Mutating a nanobody against a SnoaL-like protein

The target is a SnoaL-like domain-containing protein from Gammaproteobacteria.

Target sequence: MTTSETTIRAYIDAYNAFDIGKMCSLMHDDILFENITGEAVNLRTSGLDEFRQTAEQGKVWFSERLQTIKRIEDAGSHNVVEISYTAIVAVDLPNGLKKGDDLSLEGVSHFYITDGKISILRDFS

Starting nanobody, numbered sequentially rather than by an antibody scheme: EVQLVESGGGLVQTGDSLRLSCAASGSISIGASVAWFRQAPGKQRELVARVILYFLHDYADFAKVRFTISRDTAKQTVYLQMSSLRPEDTAVYYCAVDDDDYDYWGQGTQVTVSS

Predicted structure:
């Protein structure tokens, strides 16, 4: 297992445990995080403070969440990680999802890793 | 309180693409539902597309292949990318935000698709 794969797996384990502190410890101070649909950037954060604020919202929305790695591919400049995502909704949402409902989706994350820490994370859905 | 202003509407031809924008004057929570609705003359207003929690997308059947909703929280802007437009898509398009029991609506932007 490469150093990059070790970092990726540690990040996803922390994500699944709602361990925001550990997630941040695996990132550079100037982390760029983006969530992307098609060509549109839905959300962008710069730096750990903005990332942490966004990540803390996941604790509000979901009582359980699980990213499962399906595949890790080394693309040279970054790793392409295919992910299966499941979660249980913690609060009623405007789209008709109710507390306790399950949701699932498939996605891809691009992890850019420099000196063992994540410098850019792009989540595609 | 949030004020929403739509732009990007206009007269286009069948098959054209058009991108609608909705600028927010205040901060929209990343947990809010943001949506586009449309209303054609003589018809009820209908959902076109919705995004929830910045990543959960919900499309009407007529839109799910041809339209894409997105939001840019840094710019406080919501987009609707429309492609392969048809005369049936002629309507006033409204941007809406549902944040903690408040409904905020824009004034709408007219889209007219000629044959």
């Amino acid at each position: 297992m490469t150093t990059s794969e070790t970092t990726i797996r540690a990040y996803i384990d922390a994500y699944n445990a709602f361990d925001i502190g550990k997630m941040c410890s695996l990132m550079h101070d100037d982390i760029l995080f983006e969530n992307i649909t098609g060509e549109a950037v839905n959300l962008r954060t710069s730096g750990l403070d903005e990332f942490r604020q966004t990540a803390e919202q996941g604790k509000v929305w979901f009582s359980e969440r699980l990213q499962t790695i399906k595949r890790i591919e080394d693309a040279g400049s970054h790793n392409v990680v295919e992910i299966s995502y499941t979660a249980i909704v913690a609060v009623d949402l405007p789209n008709g999802l109710k507390k306790g409902d399950d949701l699932s989706l498939e996605g891809v994350s691009h992890f850019y890793i420099t000196d063992g820490k994540i410098s850019i994370l792009r989540d595609f859905s | 309180e949030v004020q929403l202003v739509e732009s990007g509407g206009g007269l286009v031809q069948t098959g054209d693409s058009l991108r609608l924008s909705c600028a927010a004057s205040g901060s929209i929570s990343i947990g809010a539902s943001v949506a586009w609705f449309r209303q054609a003359p003589g018809k009820q207003r209908e959902l076109v597309a919705r995004v929830i929690l910045y990543f959960l997308h919900d499309y009407a059947d007529f839109a799910k292949v041809r339209f894409t909703i997105s939001r840019d929280t840094a710019k406080q802007t919501v987009y609707l990318q429309m492609s392969s437009l048809r005369p049936e898509d002629t309507a006033v398009y409204y941007c809406a935000v549902d944040d903690d029991d408040y409904d905020y609506w824009g004034q709408g932007t007219q889209v007219t698709v000629s044959s």

Every structure and outcome here comes from comparing computer predictions, and none was measured.

The first round tries Asp98→Tyr in the binder's CDR3 loop, where the aspartate rests against the target's Pro94. Would the predicted complex be more or less stable? About equally stable, so the starting design stays. Tyr98 meets the target's Asn95 instead, and binder Ile52 gains a contact with the target's Leu97. The ring seems to trade one loop contact for another.

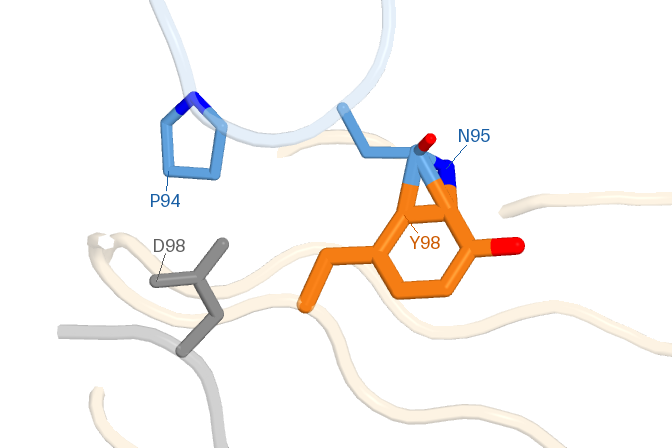
Asp98→Tyr beside the target's Pro94 and Asn95, with the old side chain gray, the new one orange and target residues blue. In every panel, a dashed line is a polar contact in that particular model; only those that persist from model to model count as bonds in the text.

Binder Ile30, in CDR1, touches the target's Leu43 and Trp61. With Ile30→Leu, would the binder be expected to hold on more firmly? Yes, more firmly, and the mutation is kept. Leu30 retains only the Trp61 contact, while binder Ser33 now reaches the target's Asn95. Leucine is just as hydrophobic but branches farther from the backbone, which may let CDR1 settle more comfortably.

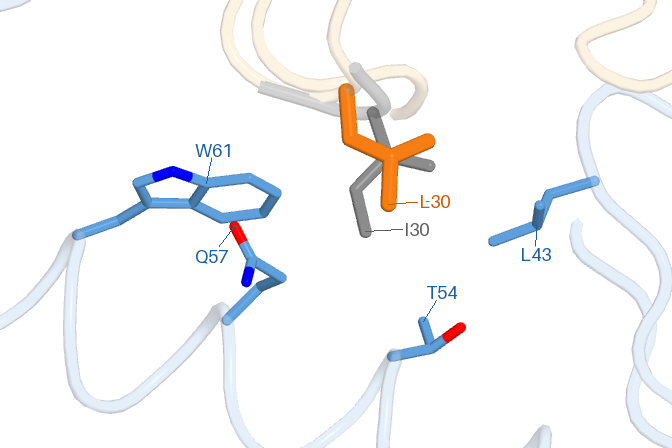
Ile30→Leu with the target's Leu43, Thr54, Gln57 and Trp61.

The next round pairs Leu53→Phe in CDR2 with Asp99→Trp in CDR3. Leu53 lies against the target's Trp61, Phe62 and Leu93, and Asp99 only grazes its Pro94. What would you expect the pair to do to binding? Probably strengthen it, according to the prediction, and both are carried forward.

Phe53 keeps all three partners and adds the target's Leu97 and Leu103, whereas Trp99 finds no lasting contact. Binder Gly31 gains a backbone hydrogen bond to the target's Asn95, and binder Phe55 exchanges the target's Trp61 for Leu105. A ring that better fills this hydrophobic patch is a plausible explanation, though neither mutation is tried alone.

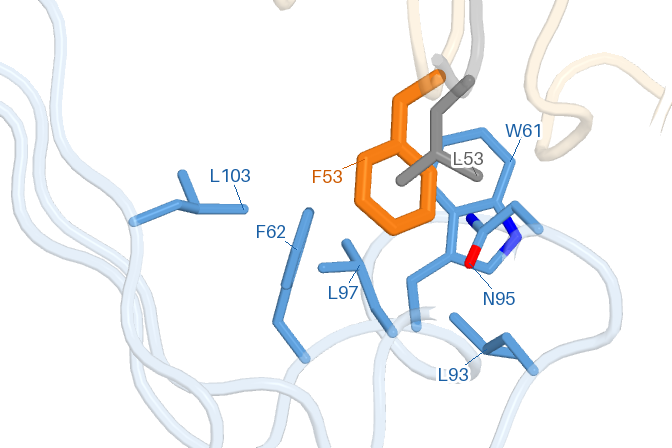
Leu53→Phe with the target's Trp61, Phe62, Leu93, Leu97 and Leu103.

Binder Gly31 has that backbone bond to the target's Asn95, and binder Asp101 touches its Pro94. Can a variant with Gly31→Tyr and Asp101→His out-bind the best design so far in the prediction? No, it falls far short and is dropped. The binder can no longer be placed reliably on the target. Tyrosine may be too bulky for a spot held by glycine, but the histidine could also be responsible.

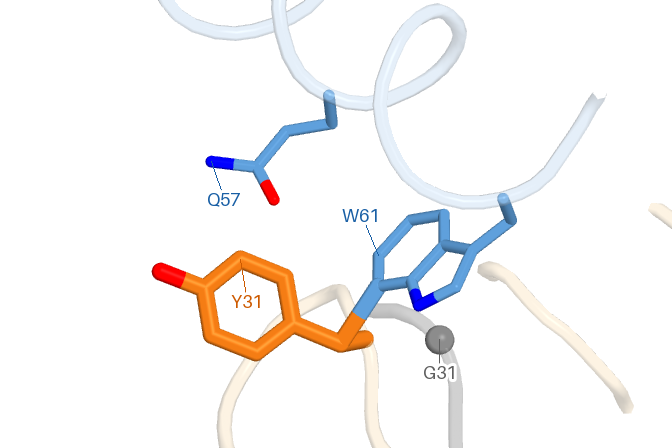
Gly31→Tyr near the target's Gln57 and Trp61.

In CDR2, binder Leu56 leans on the target's Leu103. Would a Leu56→Phe variant be predicted to bind less well than the best design so far? No, about as well, and Leu56 stays. The phenylalanine touches both Leu103 and Ser104 on the target's strand, and binder Ile52 picks up the target's Leu97. There is apparently room for a ring, but the added contacts bring no clear gain.

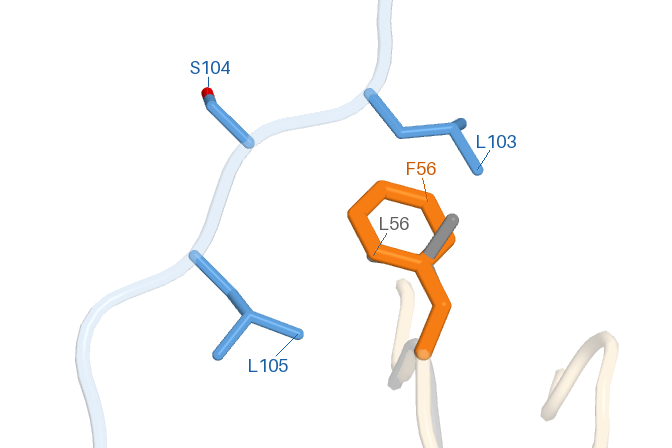
Leu56→Phe beside the target's Leu103, Ser104 and Leu105.

Binder Asp98 still sits against the target's Pro94. Would an Asp98→Thr variant outcompete the best design so far? Plausibly not; the predictions look evenly matched, and the aspartate remains. Like tyrosine before it, threonine contacts the target's Asn95 instead. This suggests that the negative charge is dispensable.

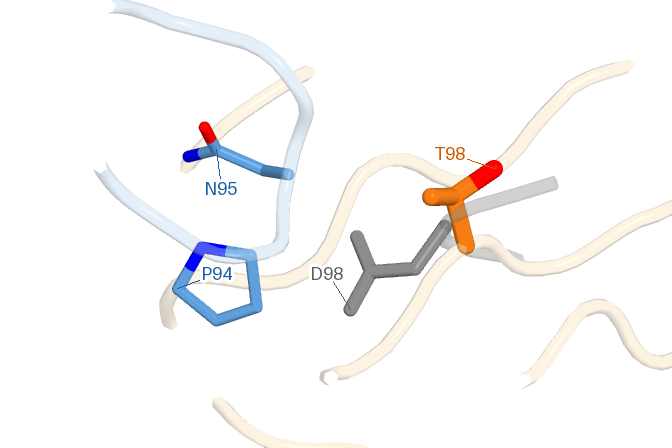
Asp98→Thr beside the target's Pro94 and Asn95.

This round combines Ala32→Ile and Phe53→Val. Binder Ala32 just brushes the target's Asn95, while Phe53 spans its Trp61, Phe62, Leu93, Leu97 and Leu103. Would the modelled complex be more or less stable? Far less stable, so neither is kept. No dependable binding arrangement emerges. Valine is probably too short to bridge the patch, although isoleucine might also crowd CDR1.

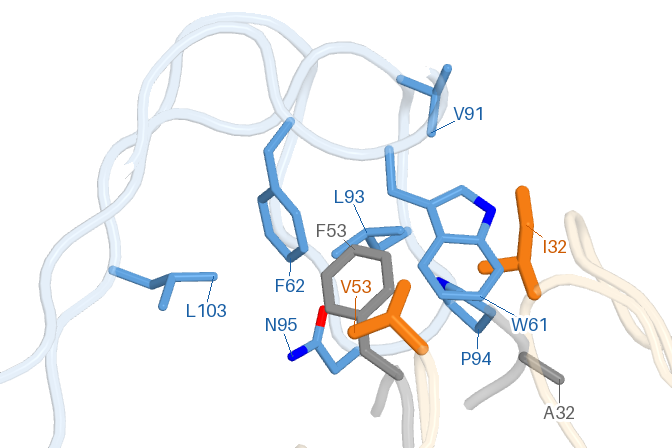
Phe53→Val and Ala32→Ile with the target's Trp61, Phe62, Leu93, Asn95 and Leu103.

Binder Phe55, in CDR2, contacts the target's Phe62 and Leu105, and its backbone hydrogen-bonds to the target's Ser125. Would Phe55→Leu give a firmer predicted grip? No, a far weaker one, and the phenylalanine stays. This single mutation leaves the binder's placement uncertain. Since leucine is also hydrophobic and has the same backbone groups, the size and flat shape of the ring are probably what matter.

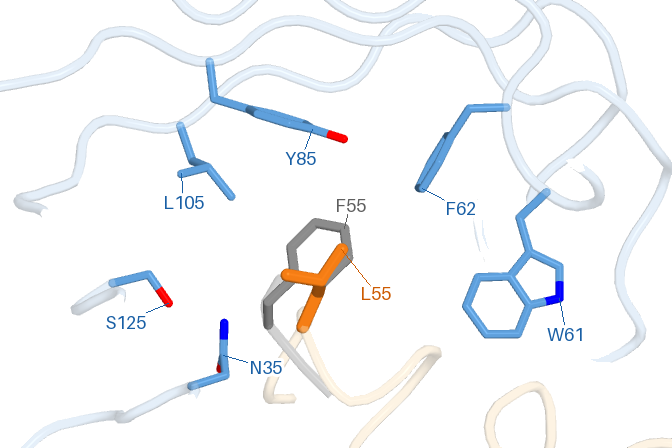
Phe55→Leu with the target's Trp61, Phe62, Tyr85, Leu105 and Ser125.

Next come Ala32→Asn and His57→Leu. Binder Ala32 makes only glancing contact with the target's Asn95, and His57, in CDR2, both touches and hydrogen-bonds to its Thr37. What should these do to predicted binding? Probably weaken it, and both are discarded.

Asn32 hydrogen-bonds to the target's Trp61, and Leu57 lies against its Thr37 and Asn42 but cannot keep the side-chain hydrogen bond. The binder shifts: its Arg50 and Ile52 gain contacts on the target loop around Pro94, while Leu30 leaves the target's Trp61, and Gly31 and Ser33 leave its Asn95. The losses seem to outweigh the gains, and either mutation could be the cause.

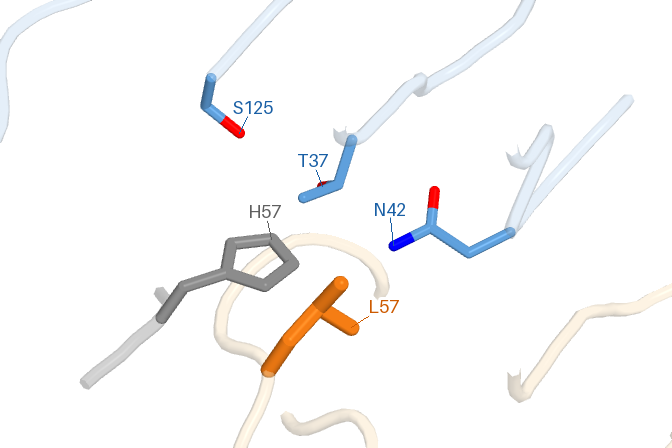
His57→Leu with the target's Thr37, Asn42 and Ser125.

Binder Leu30 now rests on the target's helix at Gln57 and Trp61, and Phe55 contacts its Phe62, Leu105 and Ser125. Can Leu30→Asn with Phe55→Val be expected to out-bind the best design so far? No, it falls far short and is set aside. The model offers no trustworthy placement. Losing the ring at 55 was already costly by itself and may be enough to explain this, so little can be concluded about Asn30.

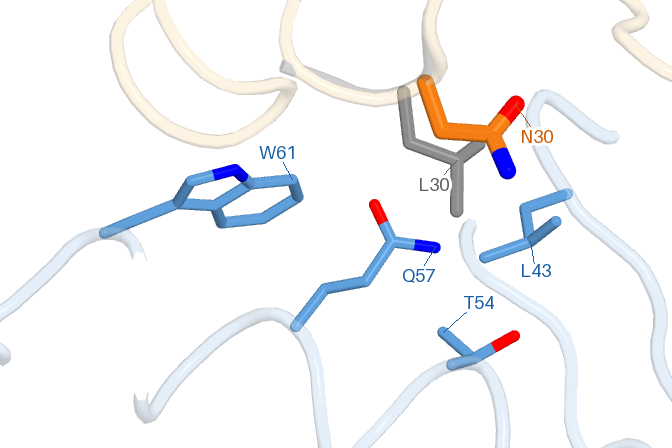
Leu30→Asn, with the variant overlaid on the earlier design's pose, near the target's Leu43, Thr54, Gln57 and Trp61.

Another round joins Phe53→Trp and Asp98→Leu. Binder Phe53 occupies the patch between the target's Trp61 and Leu103, and Asp98 touches its Pro94. Would this variant be predicted to bind less well than the best design so far? Yes, far less well, and it is not kept. How it would sit on the target is unclear. Position 98 has tolerated two quite different replacements, so suspicion falls on tryptophan overfilling the patch, though this pair cannot prove it.

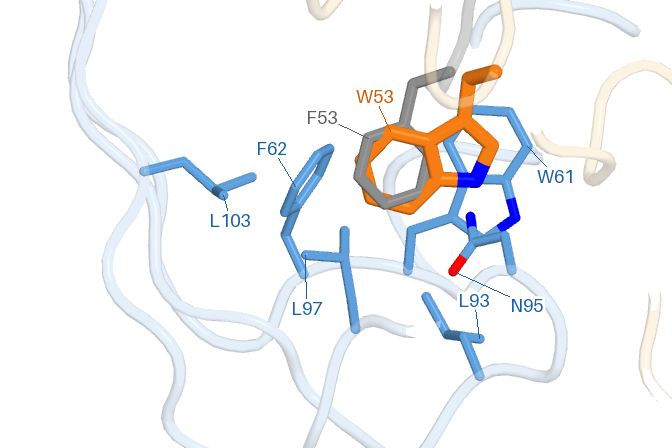
Phe53→Trp with the target's Trp61, Phe62, Leu93, Leu97 and Leu103.

Now Leu56→Phe is combined with His57→Lys. Binder Leu56 touches the target's Leu103, and His57 hydrogen-bonds to its Thr37. Would this variant outcompete the best design so far? Yes, the prediction suggests it would, and both mutations are carried forward.

Phe56 now spreads across the target's Phe62, Tyr85, Leu103, Ser104 and Leu105, and Lys57 hydrogen-bonds to both its Thr37 and Ser125. Binder Ile52 moves from the target's Asn95 to its Leu97, and binder Trp99 gains an Asn95 contact as Ser33 loses one. Phe56 alone made no clear difference, so the lysine seems to matter, by itself or together with the ring. Its long, flexible side chain may link the two polar partners while letting Phe56 sit deeper.

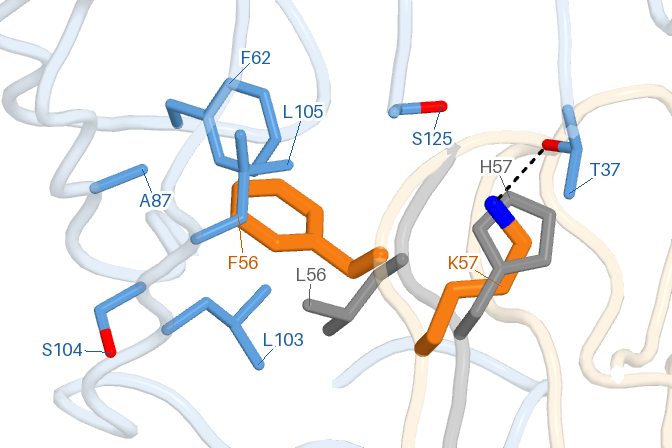
Leu56→Phe and His57→Lys with the target's Thr37, Phe62, Leu103, Ser104, Leu105 and Ser125.

In this updated design, binder Asp98 lies against the target's Asn95. If Asp98→Thr went in now, would the predicted complex be more or less stable? More stable, and the threonine is kept. It retains the Asn95 contact, and binder Asp101 gains one with the target's Pro94. A small, uncharged residue may help CDR3 settle against this loop. The same mutation tied earlier, so its benefit appears to depend on the rest of the interface.

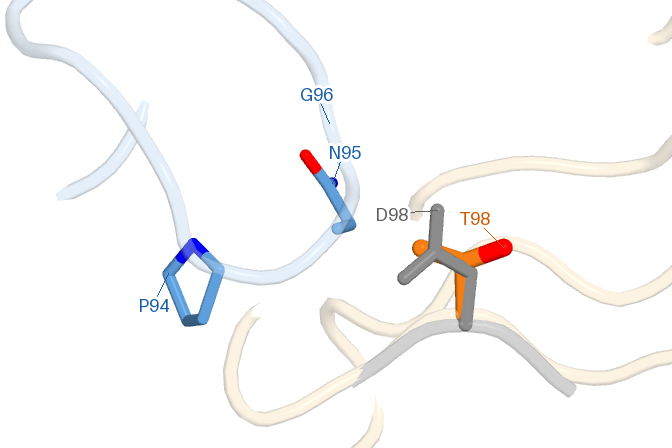
Asp98→Thr beside the target's Pro94, Asn95 and Gly96.

The following round makes Gly31→Asn and Asp103→Glu. Binder Gly31 bonds through its backbone to the target's Asn95, while Asp103, in CDR3, has no consistent partner. Would the binder be expected to hold on more firmly? No, less firmly, and both are dropped.

Asn31 keeps the backbone bond and also touches and hydrogen-bonds to the target's Trp61, while Glu103 remains out of contact. Binder Tyr54 gains the target's Thr54, and Phe55 gains its Trp61. However, binder Leu30 loses the target's Gln57 and Trp61, and Phe53 loses its Leu103. The new side chain at 31 may be displacing a more useful neighbour.

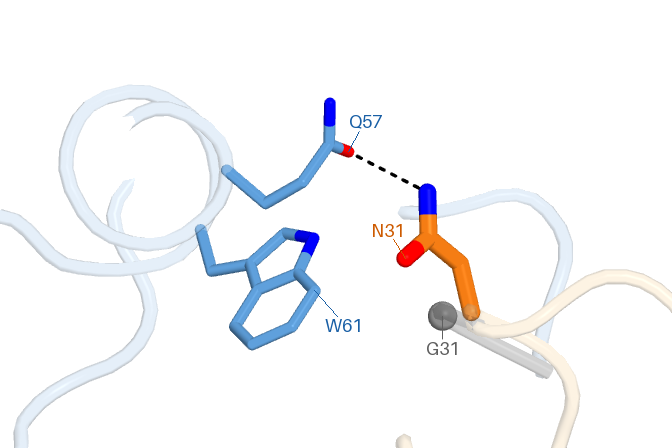
Gly31→Asn near the target's Gln57 and Trp61.

What would you expect from Gly31→Asn alone, at the same binder position that bonds to the target's Asn95? It probably weakens binding, the model says, so glycine stays. Asn31 keeps the backbone bond and touches the target's Trp61, and Leu30 again loses the helix. Binder Lys57 also lies less closely on the target's Thr37, and new contacts from binder Ser33 and Phe55 do not compensate. The asparagine is thus enough to cause a loss, and together with the tyrosine result it suggests that a side chain here gets in the way.

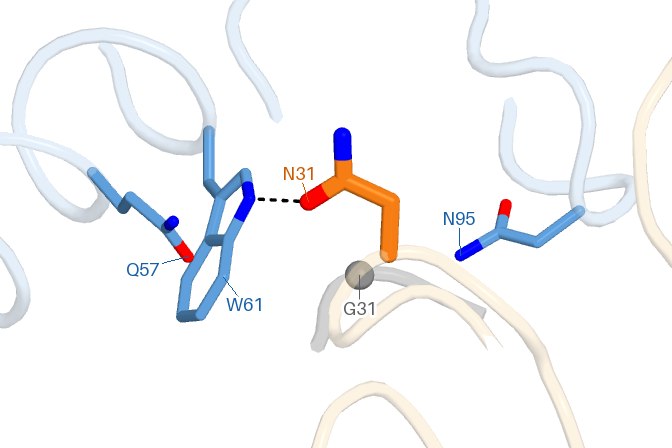
Gly31→Asn with the target's Gln57, Trp61 and Asn95.

Binder Tyr102, in CDR3, has no persistent contact with the target. Can a Tyr102→Val variant out-bind the best design so far in the model? No, it ties, and the tyrosine remains. Valine makes no lasting contact either, so this position probably lies outside the interface.

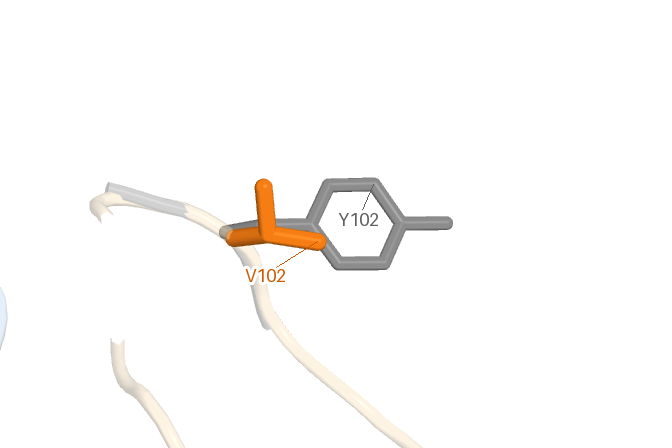
Tyr102→Val, with no target residue close enough to be drawn.

Binder Phe53 still contacts the target's Trp61, Phe62, Leu93, Leu97 and Leu103. Would a Phe53→Asn variant be predicted to bind less well than the best design so far? Yes, far less well, and it is discarded. The model cannot settle on a convincing complex. A short, polar amide would probably leave the hydrophobic patch unfilled and find few hydrogen-bond partners there.

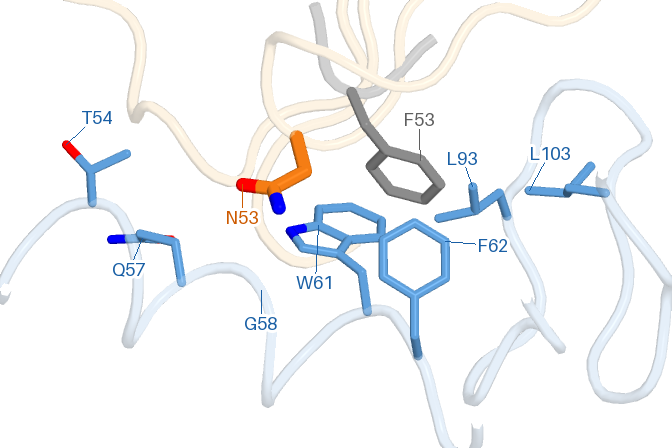
Phe53→Asn with the target's Trp61, Phe62, Leu93 and Leu103.

Binder Leu30 sits against the target's Gln57 and Trp61. Would a Leu30→Phe variant outcompete the best design so far? No, it is predicted to lose by a wide margin, and leucine stays. Phe30 keeps both partners and adds the target's Thr54, so the contacts do not explain the loss. Perhaps the rigid ring fits only at some cost to the surrounding loop.

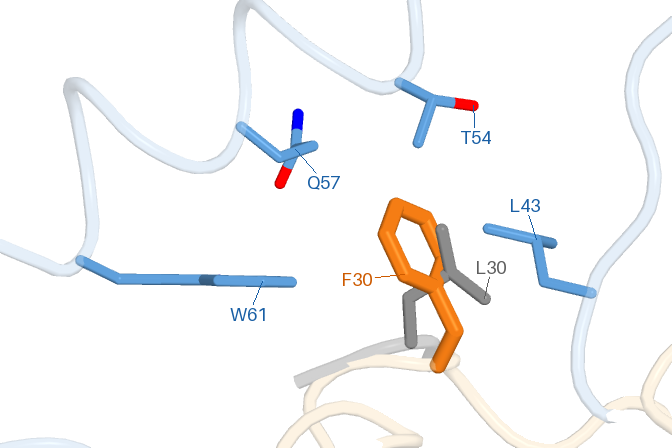
Leu30→Phe with the target's Leu43, Thr54, Gln57 and Trp61.

The best design overall carries Ile30→Leu, Leu53→Phe, Leu56→Phe, His57→Lys, Asp98→Thr and Asp99→Trp. It is predicted to bind far better than the starting nanobody, and its interface is modelled with confidence.

Final sequence: EVQLVESGGGLVQTGDSLRLSCAASGSISLGASVAWFRQAPGKQRELVARVIFYFFKDYADFAKVRFTISRDTAKQTVYLQMSSLRPEDTAVYYCAVTWDDYDYWGQGTQVTVSS

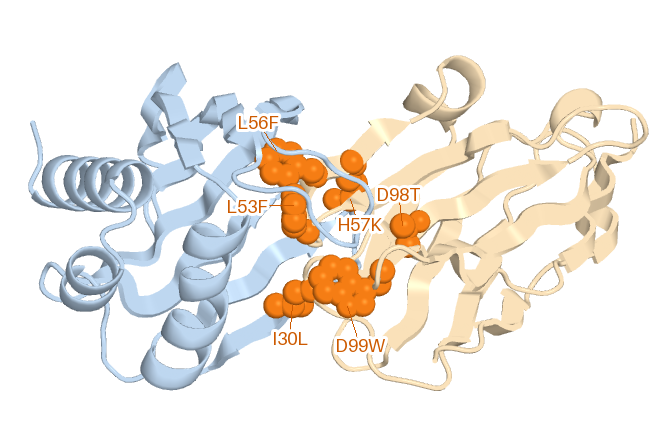
The whole final complex, with the target pale blue, the binder pale orange and side chains that differ from the start as orange spheres.

Against this target, the predictions favor an aromatic CDR2 covering the hydrophobic surface around the target's Trp61, Phe62, Tyr85, Leu103 and Leu105. Phenylalanine is preferred at binder positions 53 and 55, and at 56 it works well alongside Lys57, which hydrogen-bonds to the target's Thr37 and Ser125. Binder Tyr54 contacts the target's Asn35, Leu43 and Trp61, and framework residues Ser70, Arg71 and Thr73 meet its Thr37 or Asn42, but none of these four was varied.

Around that core, the predictions favor leucine at binder position 30 against the target's helix and glycine at 31 beside its Asn95. In CDR3, Thr98 and Trp99 lie along the target's Pro94 and Asn95, with backbone hydrogen bonds from Asp100 and Asp101 to Pro94. The changes to avoid are a small polar residue at 53, loss of the ring at 55, a ring at 30 and added bulk at 31. Valine or tryptophan at 53 and leucine at 57 are also suspect, though each was tried only alongside another mutation.